Substitutions in an antibody Fv against a Streptomyces STAS domain-containing protein

The Fv covers a mostly helical surface of a Streptomyces STAS domain-containing protein, where arginines and a lysine sit among leucines, small residues and a few aspartates, along with glycine-containing loops. The complexes discussed here are computer models, and every binding outcome is a prediction drawn from them, not a measurement.

Target: MVSHALEQGVLVVTVHDDPGSDGRAVLLARISDLVKGHAPTSLVLVLDGPAAADSAVGVVLRVHRLCSRLGLVMSVATHSAPVRRLLEADADAGGTRLVVLARADTAIRLTAAALTAAA

Starting Fv: VH: EVQLVQSGAEVKKPGESLKISCKGSGYDFTRFWIGWVRQMPGKGLEWMGIIYPRNSDTRYSPSFQGQVTISADKSITTAYLQWSSLKASDTAMYYCARGIDDEEPELLELWGQGTLVTVSS VL: DIVMTQTPLSSPVTLGQPASISCRSSQSLVGEFGQNLLSWLQQRPGQPPRLLIYEGRLRDSGVPDRFSGSGAGTDFTLKISRVEAEDVGVYYCMQSTQVPFTFGGGTKVEIK

Predicted starting complex, target first:
């Protein structure tokens, strides 16, 4: 369902499949465990292929709230323009900024550069 | 499969005790709030309370505080709703439900099939 | 307790026509991150409730796009753009900003 990598304090989580109605809570719990277990400085969430569905918007927003409670900067990357538009329209006003991008490699690079500059 | 399965229908007399169950499967039961909802015949939905099975943090609606006990046994992934002394007014359909998120004591995304409790003299 | 007021109580609708259901809360339902902690549930005859909309406007997985939620703060609306026979049932709003969580009184949607 998901894969992950830790790159220079940036946790990169890739969601490979649409979790559907039954899998959403399991997916949220898995991402939560990864974030809490790795204690990263920021998160990049990648919605790969089938994971880039309308149902993913609620998952992204809830992950973003977790990140906001923990003070983590979060980016989401997906090639789906419709999903990006929904995320941009529905992004929470409070909490840390949610960055929405098309490409995962861009999201990782920009996040890593920002952390280095802030150090 | 992710599901909540409730115990069967009950026919009881006033004054009797009752404990109905809600078994969660297909997910980590301890990480999600479980709620109980009453629906009296022909009426709307009433939130009764919730429990977090990991630590048994339990919160009741004031209308049900002291009237029922909500509990969970995480070793068998089961939540319970219990009366020590039933009244005829307890006749209703009772649903258990689970939220979307392991962080929020909100939302009732996954629902059990319901347990009909009939209390008549 | 937060009081949730739904109108109308009954909404008879011609097949294929829209339906609109209102929910008003006695207090703001805005959570700490600016989200609206308001859900819409559907209860078809003889079935348990089903989540349609959460956080005011987010559609649950598998819910048809003819269902849409709007509103913020204290005033919320559920719309069915084109009512189908399977949409018959009772619709409830629910707030989850504070315990006790509370429901609206329900709106019965039926085909006339």
């Amino acid at each position: 369902m998901v894969s992950h990598a830790l790159e220079q304090g940036v946790l990169v989580v890739t969601v490979h499949d649409d979790p559907g109605s039954d899998g959403r809570a399991v997916l949220l719990a898995r991402i939560s465990d990864l974030v809490k277990g790795h204690a990263p400085t920021s998160l990049v969430l990648v919605l790969d292929g089938p994971a880039a569905a309308d149902s993913a918007v609620g998952v992204v927003l809830r992950v973003h709230r977790l990140c906001s409670r923990l003070g983590l900067v979060m980016s989401v990357a997906t090639h789906s323009a419709p999903v990006r538009r929904l995320l941009e329209a529905d992004a929470d006003a409070g909490g840390t900024r949610l960055v929405v991008l098309a490409r995962a490699d861009t999201a990782i690079r920009l996040t890593a550069a920002a952390l280095t500059a802030a150090a | 499969e992710v599901q909540l399965v409730q115990s069967g229908a009950e026919v009881k007399k006033p004054g009797e005790s009752l404990k109905i169950s809600c078994k969660g499967s297909g997910y980590d039961f301890t990480r999600f709030w479980i709620g109980w909802v009453r629906q009296m015949p022909g009426k709307g939905l009433e939130w009764m309370g919730i429990i977090y099975p990991r630590n048994s943090d339990t919160r009741y609606s004031p209308s049900f505080q002291g009237q029922v006990t909500i509990s969970a046994d995480k070793s068998i992934t089961t939540a319970y709703l219990q009366w020590s002394s039933l009244k005829a007014s307890d006749t209703a359909m009772y649903y258990c439900a689970r939220g979307i998120d392991d962080e929020e004591p909100e939302l009732l995304e996954l629902w059990g099939q319901g347990t009909l409790v009939t209390v008549s003299s | 307790d937060i009081v949730m007021t739904q109108t109308p109580l009954s909404s008879p609708v011609t097949l294929g026509q829209p339906a609109s259901i209102s929910c008003r809360s006695s207090q703001s339902l805005v959570g700490e991150f600016g989200q609206n902690l308001l859900s819409w549930l559907q209860q078809r005859p003889g079935q348990p409730p089903r989540l349609l909309i959460y956080e005011g406007r987010l559609r649950d997985s598998g819910v048809p796009d003819r269902f849409s939620g709007s509103g913020a703060g204290t005033d919320f609306t559920l719309k069915i753009s084109r009512v189908e026979a399977e949409d018959v049932g009772v619709y409830y709003c629910m707030q989850s900003t504070q315990v006790p969580f509370t429901f609206g009184g329900g709106t019965k949607v039926e085909i006339k």

HC and LC mark the antibody's heavy and light chains, and residues without either label belong to the target. Numbering is sequential along each chain. The starting Fv is the first lead.

1. Calculations indicate that HC p.Glu106Asp, in CDR-H3, favors complex formation, so this mutant becomes the current lead. Both side chains form a salt bridge with Arg62, but aspartate is one methylene shorter. HC Glu103 also gains packing against Arg69, and LC Phe33 against Gly94. The shorter acid may keep the charge pair while letting the surrounding loops settle better.

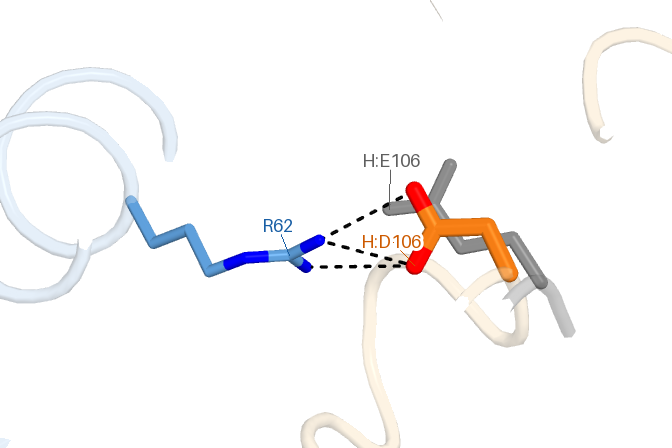
HC p.Glu106Asp beside Arg62, with the old side chain gray, the new one orange and target residues blue. The close-ups each come from a single predicted structure, whose polar contacts are dashed; the discussion ignores those that don't recur across predictions.

2. Here's the deal with LC p.Gln35Asp, in CDR-L1: it is predicted to bind far worse than the current lead. Glutamine rests against Arg65, and aspartate keeps that contact and adds a salt bridge. Hydrogen bonds to the target backbone appear elsewhere, while LC Phe33 loses Gly94. These contacts don't explain so large a drop.

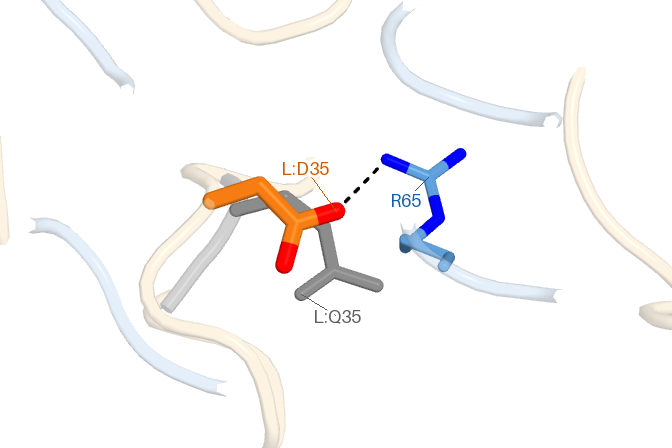
LC p.Gln35Asp next to Arg65.

3. If I had to sum up the prediction for HC p.Asp106Ser, it'd be "far worse." Serine has no charge to pair with Arg62, and the mutant yields no reliable model of the complex. Since both acids tried here form that bridge, the negative charge probably matters.

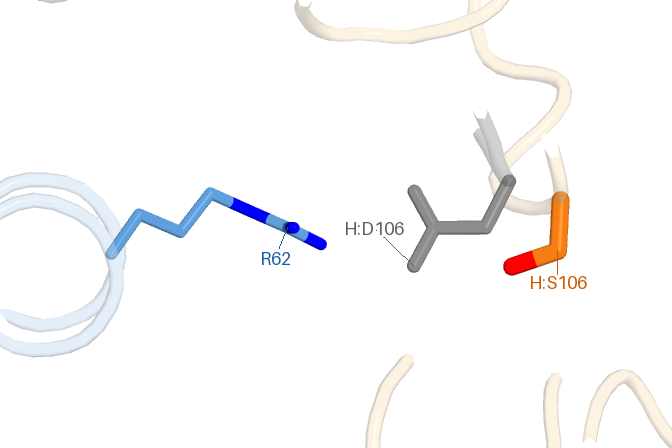
HC p.Asp106Ser with Arg62.

4. What HC p.Glu104Asp produces in CDR-H3 is weaker predicted binding. In the current lead, glutamate bridges Arg62, Arg65 and Arg69, whereas aspartate reaches only Arg69. The packing gained in mutant 1 disappears too. The same shortening that suited HC position 106 seems to cost needed reach here.

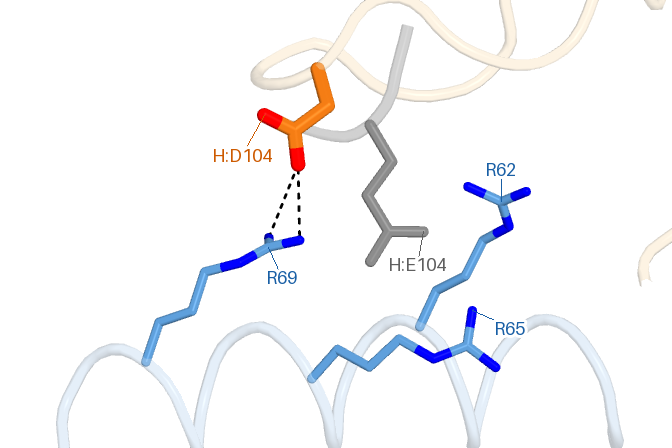
HC p.Glu104Asp among Arg62, Arg65 and Arg69.

5. With HC p.Asp101Asn in CDR-H3, the target is predicted to be engaged less well than by the current lead. Asparagine is nearly the same shape and still lies against Leu28, but the salt bridge to Arg62 is gone. New hydrogen bonds from the LC to the target backbone apparently cannot make up for the missing charge.

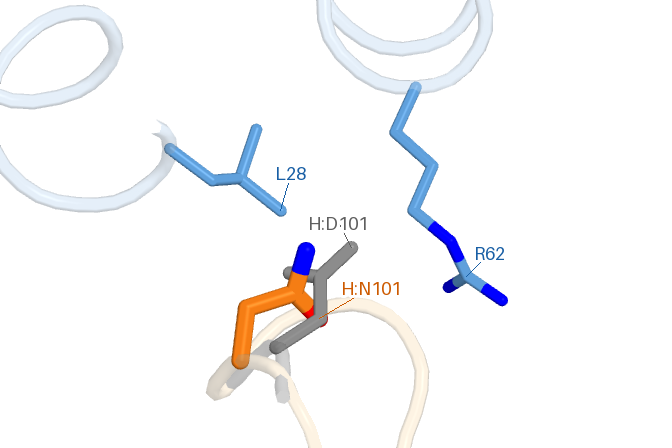
HC p.Asp101Asn beside Leu28 and Arg62.

6. By calculation, HC p.Phe32Leu in CDR-H1 favors complex formation, and it joins HC Asp106 in the current lead. Leucine sits against Ala25, as the aromatic ring did. The contact changes lie elsewhere: LC Tyr54 and LC Arg57 gain hydrogen bonds to the backbones of Gly58 and Leu86, respectively. Meanwhile LC Glu55 loses its bridge to Arg62, and some LC packing at Arg24 and Gly20 goes. Perhaps the smaller hydrophobic group lets the Fv seat differently. The new hydrogen bonds can't be the whole story, since mutants 2 and 5 have them too.

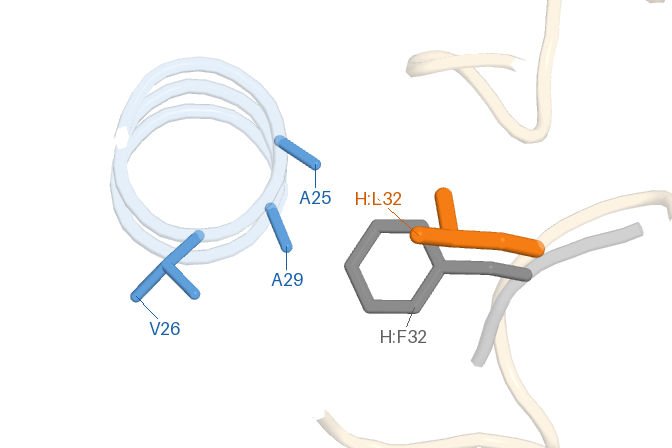
HC p.Phe32Leu with Ala25, Val26 and Ala29.

7. As for HC p.Leu107Tyr, in CDR-H3, it is expected to bind worse. Leucine makes no lasting target contact, and tyrosine only grazes Arg24 and Arg62. Packing at Arg24 and the LC Glu55 bridge to Arg62 return, but HC Asp101 loses Leu28, and HC Glu104 loses its Arg62 bridge and Arg65 packing. The larger ring may displace the loop's acidic residues.

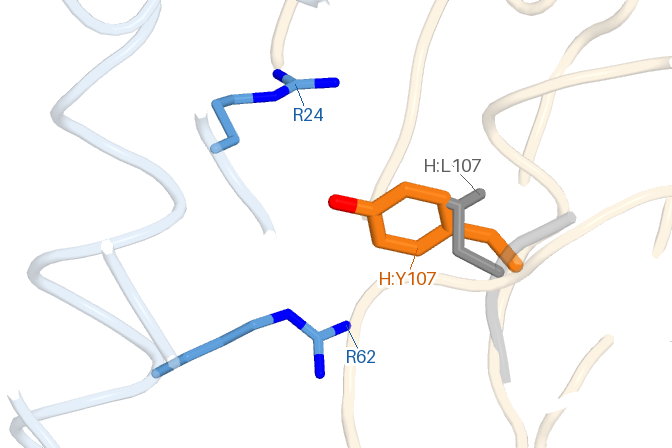
HC p.Leu107Tyr near Arg24 and Arg62.

8. My short summary of HC p.Leu107Ala is far worse predicted binding. Alanine also has no stable contact with the target, yet HC Ile100 comes away from Ala25 and Arg62, and HC Asp101 from Leu28. Taken with the tyrosine result, this suggests that leucine is the size needed to support the shape of CDR-H3.

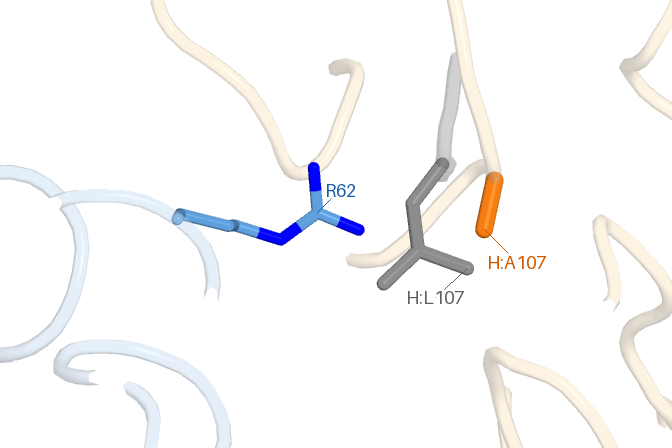
HC p.Leu107Ala shown with Arg62.

9. What HC p.Glu104Tyr gives is weaker modeled binding. Glutamate pairs with Arg62, Arg65 and Arg69 and lies along Arg65, while tyrosine merely brushes Arg62. LC Leu58 also loses Val57. Aspartate offered charge without length and tyrosine offers length without charge, so this position probably needs both.

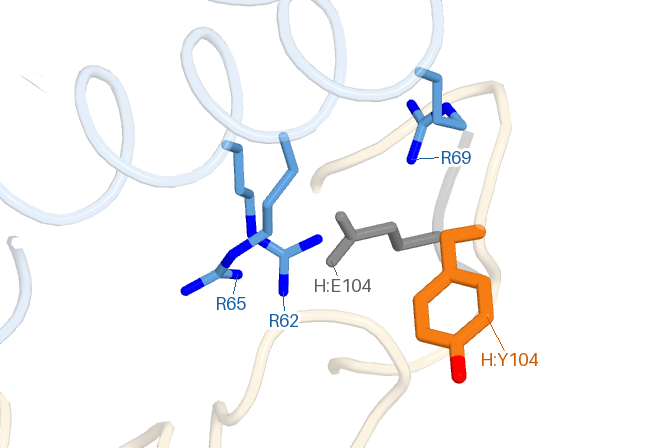
HC p.Glu104Tyr with Arg62, Arg65 and Arg69.

10. With HC p.Glu103Leu in CDR-H3, computed engagement is far poorer than with the current lead. Salt bridges to Lys36 and Arg69 give way to hydrophobic contact with Leu66. LC Glu32 picks up Arg69, but the hydrogen bonds to the Gly58 and Leu86 backbones are lost. Nonpolar packing looks like a poor trade for an acid lying between basic residues.

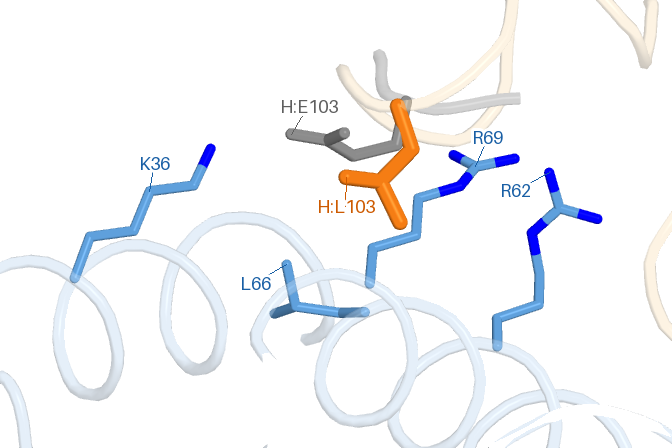
HC p.Glu103Leu among Lys36, Arg62, Leu66 and Arg69.

11. Calculations indicate that HC p.Asp101Trp strongly disfavors complex formation. Aspartate fits against Leu28 and Arg62 and pairs with the arginine's charge. No trustworthy placement emerges for the mutant, so its contacts can't be read, though a bulky, neutral indole plausibly spoils both fit and charge pairing.

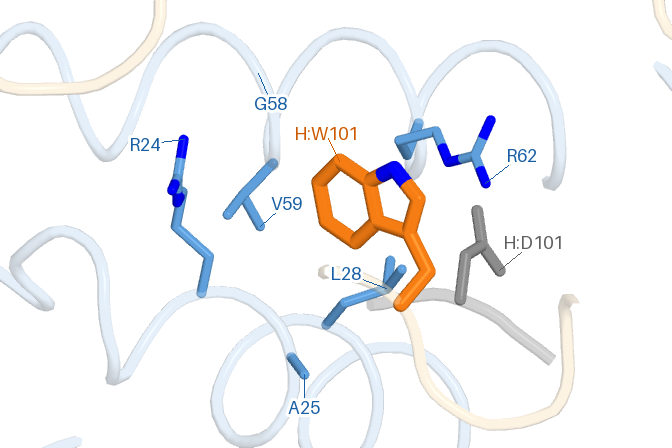
HC p.Asp101Trp with Arg24, Ala25, Leu28, Gly58, Val59 and Arg62.

12. Here's the story with HC p.Asp101Pro: it is predicted to bind far worse. Proline contacts Ala25, Leu28 and Ala29 but gives up Arg62. HC Glu103 also loses its bridge to Arg69, and HC Glu104 its bridge to Arg62. Every replacement tried here removes the charge, and proline's constrained backbone may distort the loop as well.

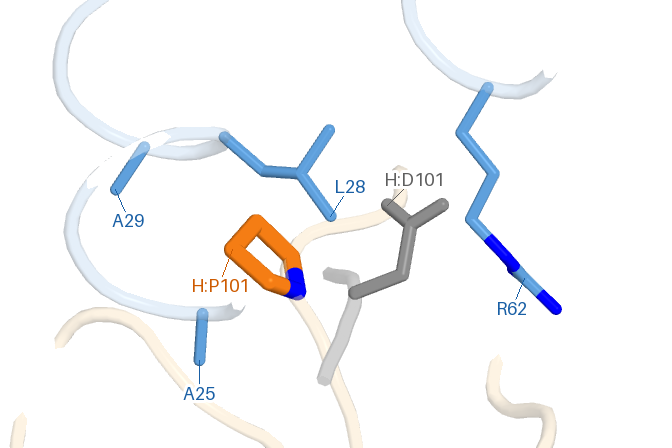
HC p.Asp101Pro beside Ala25, Leu28, Ala29 and Arg62.

13. In a word, the prediction for LC p.Asp60Met in CDR-L2 is "neutral," and the current lead stays. A salt bridge to Arg24 becomes a glancing contact. HC Ile100 and LC Tyr54 now pack against that arginine, while LC contacts with Val57, Gly58 and Leu86 are lost. The gains may offset the losses, or this bridge may simply contribute little.

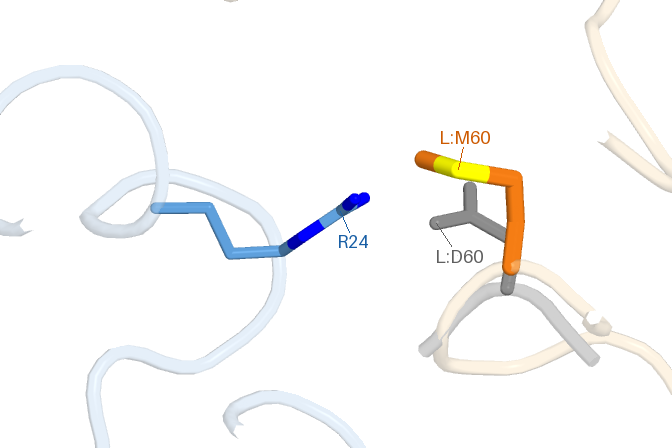
LC p.Asp60Met next to Arg24.

14. What HC p.Arg31Phe produces in CDR-H1 is weaker predicted binding. Arginine pairs with Asp33, whereas phenylalanine finds no consistent partner. No other contacts change, so the lost salt bridge is the likely cause.

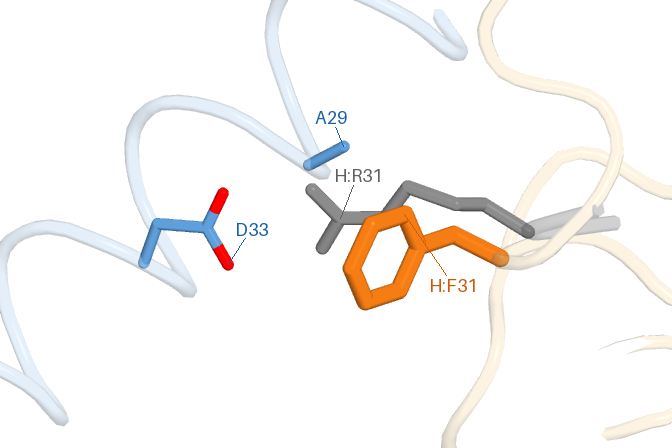
HC p.Arg31Phe near Ala29 and Asp33.

15. With LC p.Gln35Tyr in place, the target is predicted to be engaged about as well as by the current lead, which is kept. Tyrosine retains the Arg65 contact, adds packing against Leu61 and Asp90, and hydrogen-bonds to His64. The contacts alone don't explain why this brings no gain.

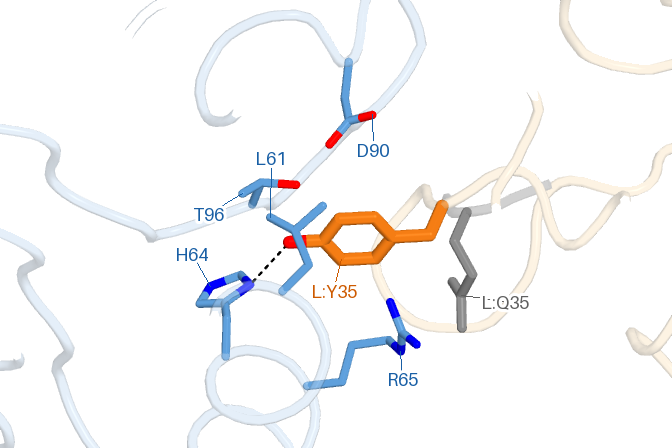
LC p.Gln35Tyr with Leu61, His64, Arg65, Asp90 and Thr96.

The best design overall is mutant 6, HC p.Phe32Leu/p.Glu106Asp. It is predicted to bind far better than the starting Fv, with moderate confidence in the modeled interface.

Final Fv: VH: EVQLVQSGAEVKKPGESLKISCKGSGYDFTRLWIGWVRQMPGKGLEWMGIIYPRNSDTRYSPSFQGQVTISADKSITTAYLQWSSLKASDTAMYYCARGIDDEEPDLLELWGQGTLVTVSS VL: DIVMTQTPLSSPVTLGQPASISCRSSQSLVGEFGQNLLSWLQQRPGQPPRLLIYEGRLRDSGVPDRFSGSGAGTDFTLKISRVEAEDVGVYYCMQSTQVPFTFGGGTKVEIK

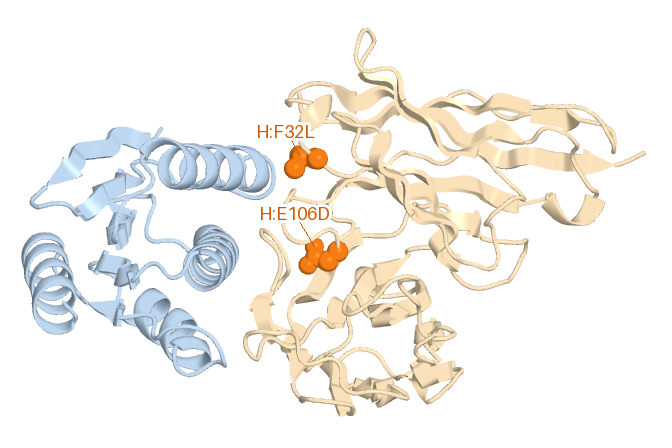
The final complex, with the target pale blue, the Fv pale orange and the HC p.Phe32Leu/p.Glu106Asp side chains as orange spheres.

So what does this target want? The predictions favor an acidic CDR-H3 facing Lys36, Arg62, Arg65 and Arg69, with length matched to position: short HC Asp101 and HC Asp106 at Arg62, and longer HC Glu103 and HC Glu104 spanning neighboring basic residues. They also favor HC Arg31 opposite Asp33, a modest hydrophobic group such as HC Leu32 against Ala25, and HC Leu107, probably as a loop support. Methionine at LC position 60 and tyrosine at LC position 35 are tolerated without predicted benefit. The models argue against removing those CDR-H3 charges, shortening HC Glu104, resizing HC Leu107, or putting aspartate at LC position 35, even though it adds a salt bridge.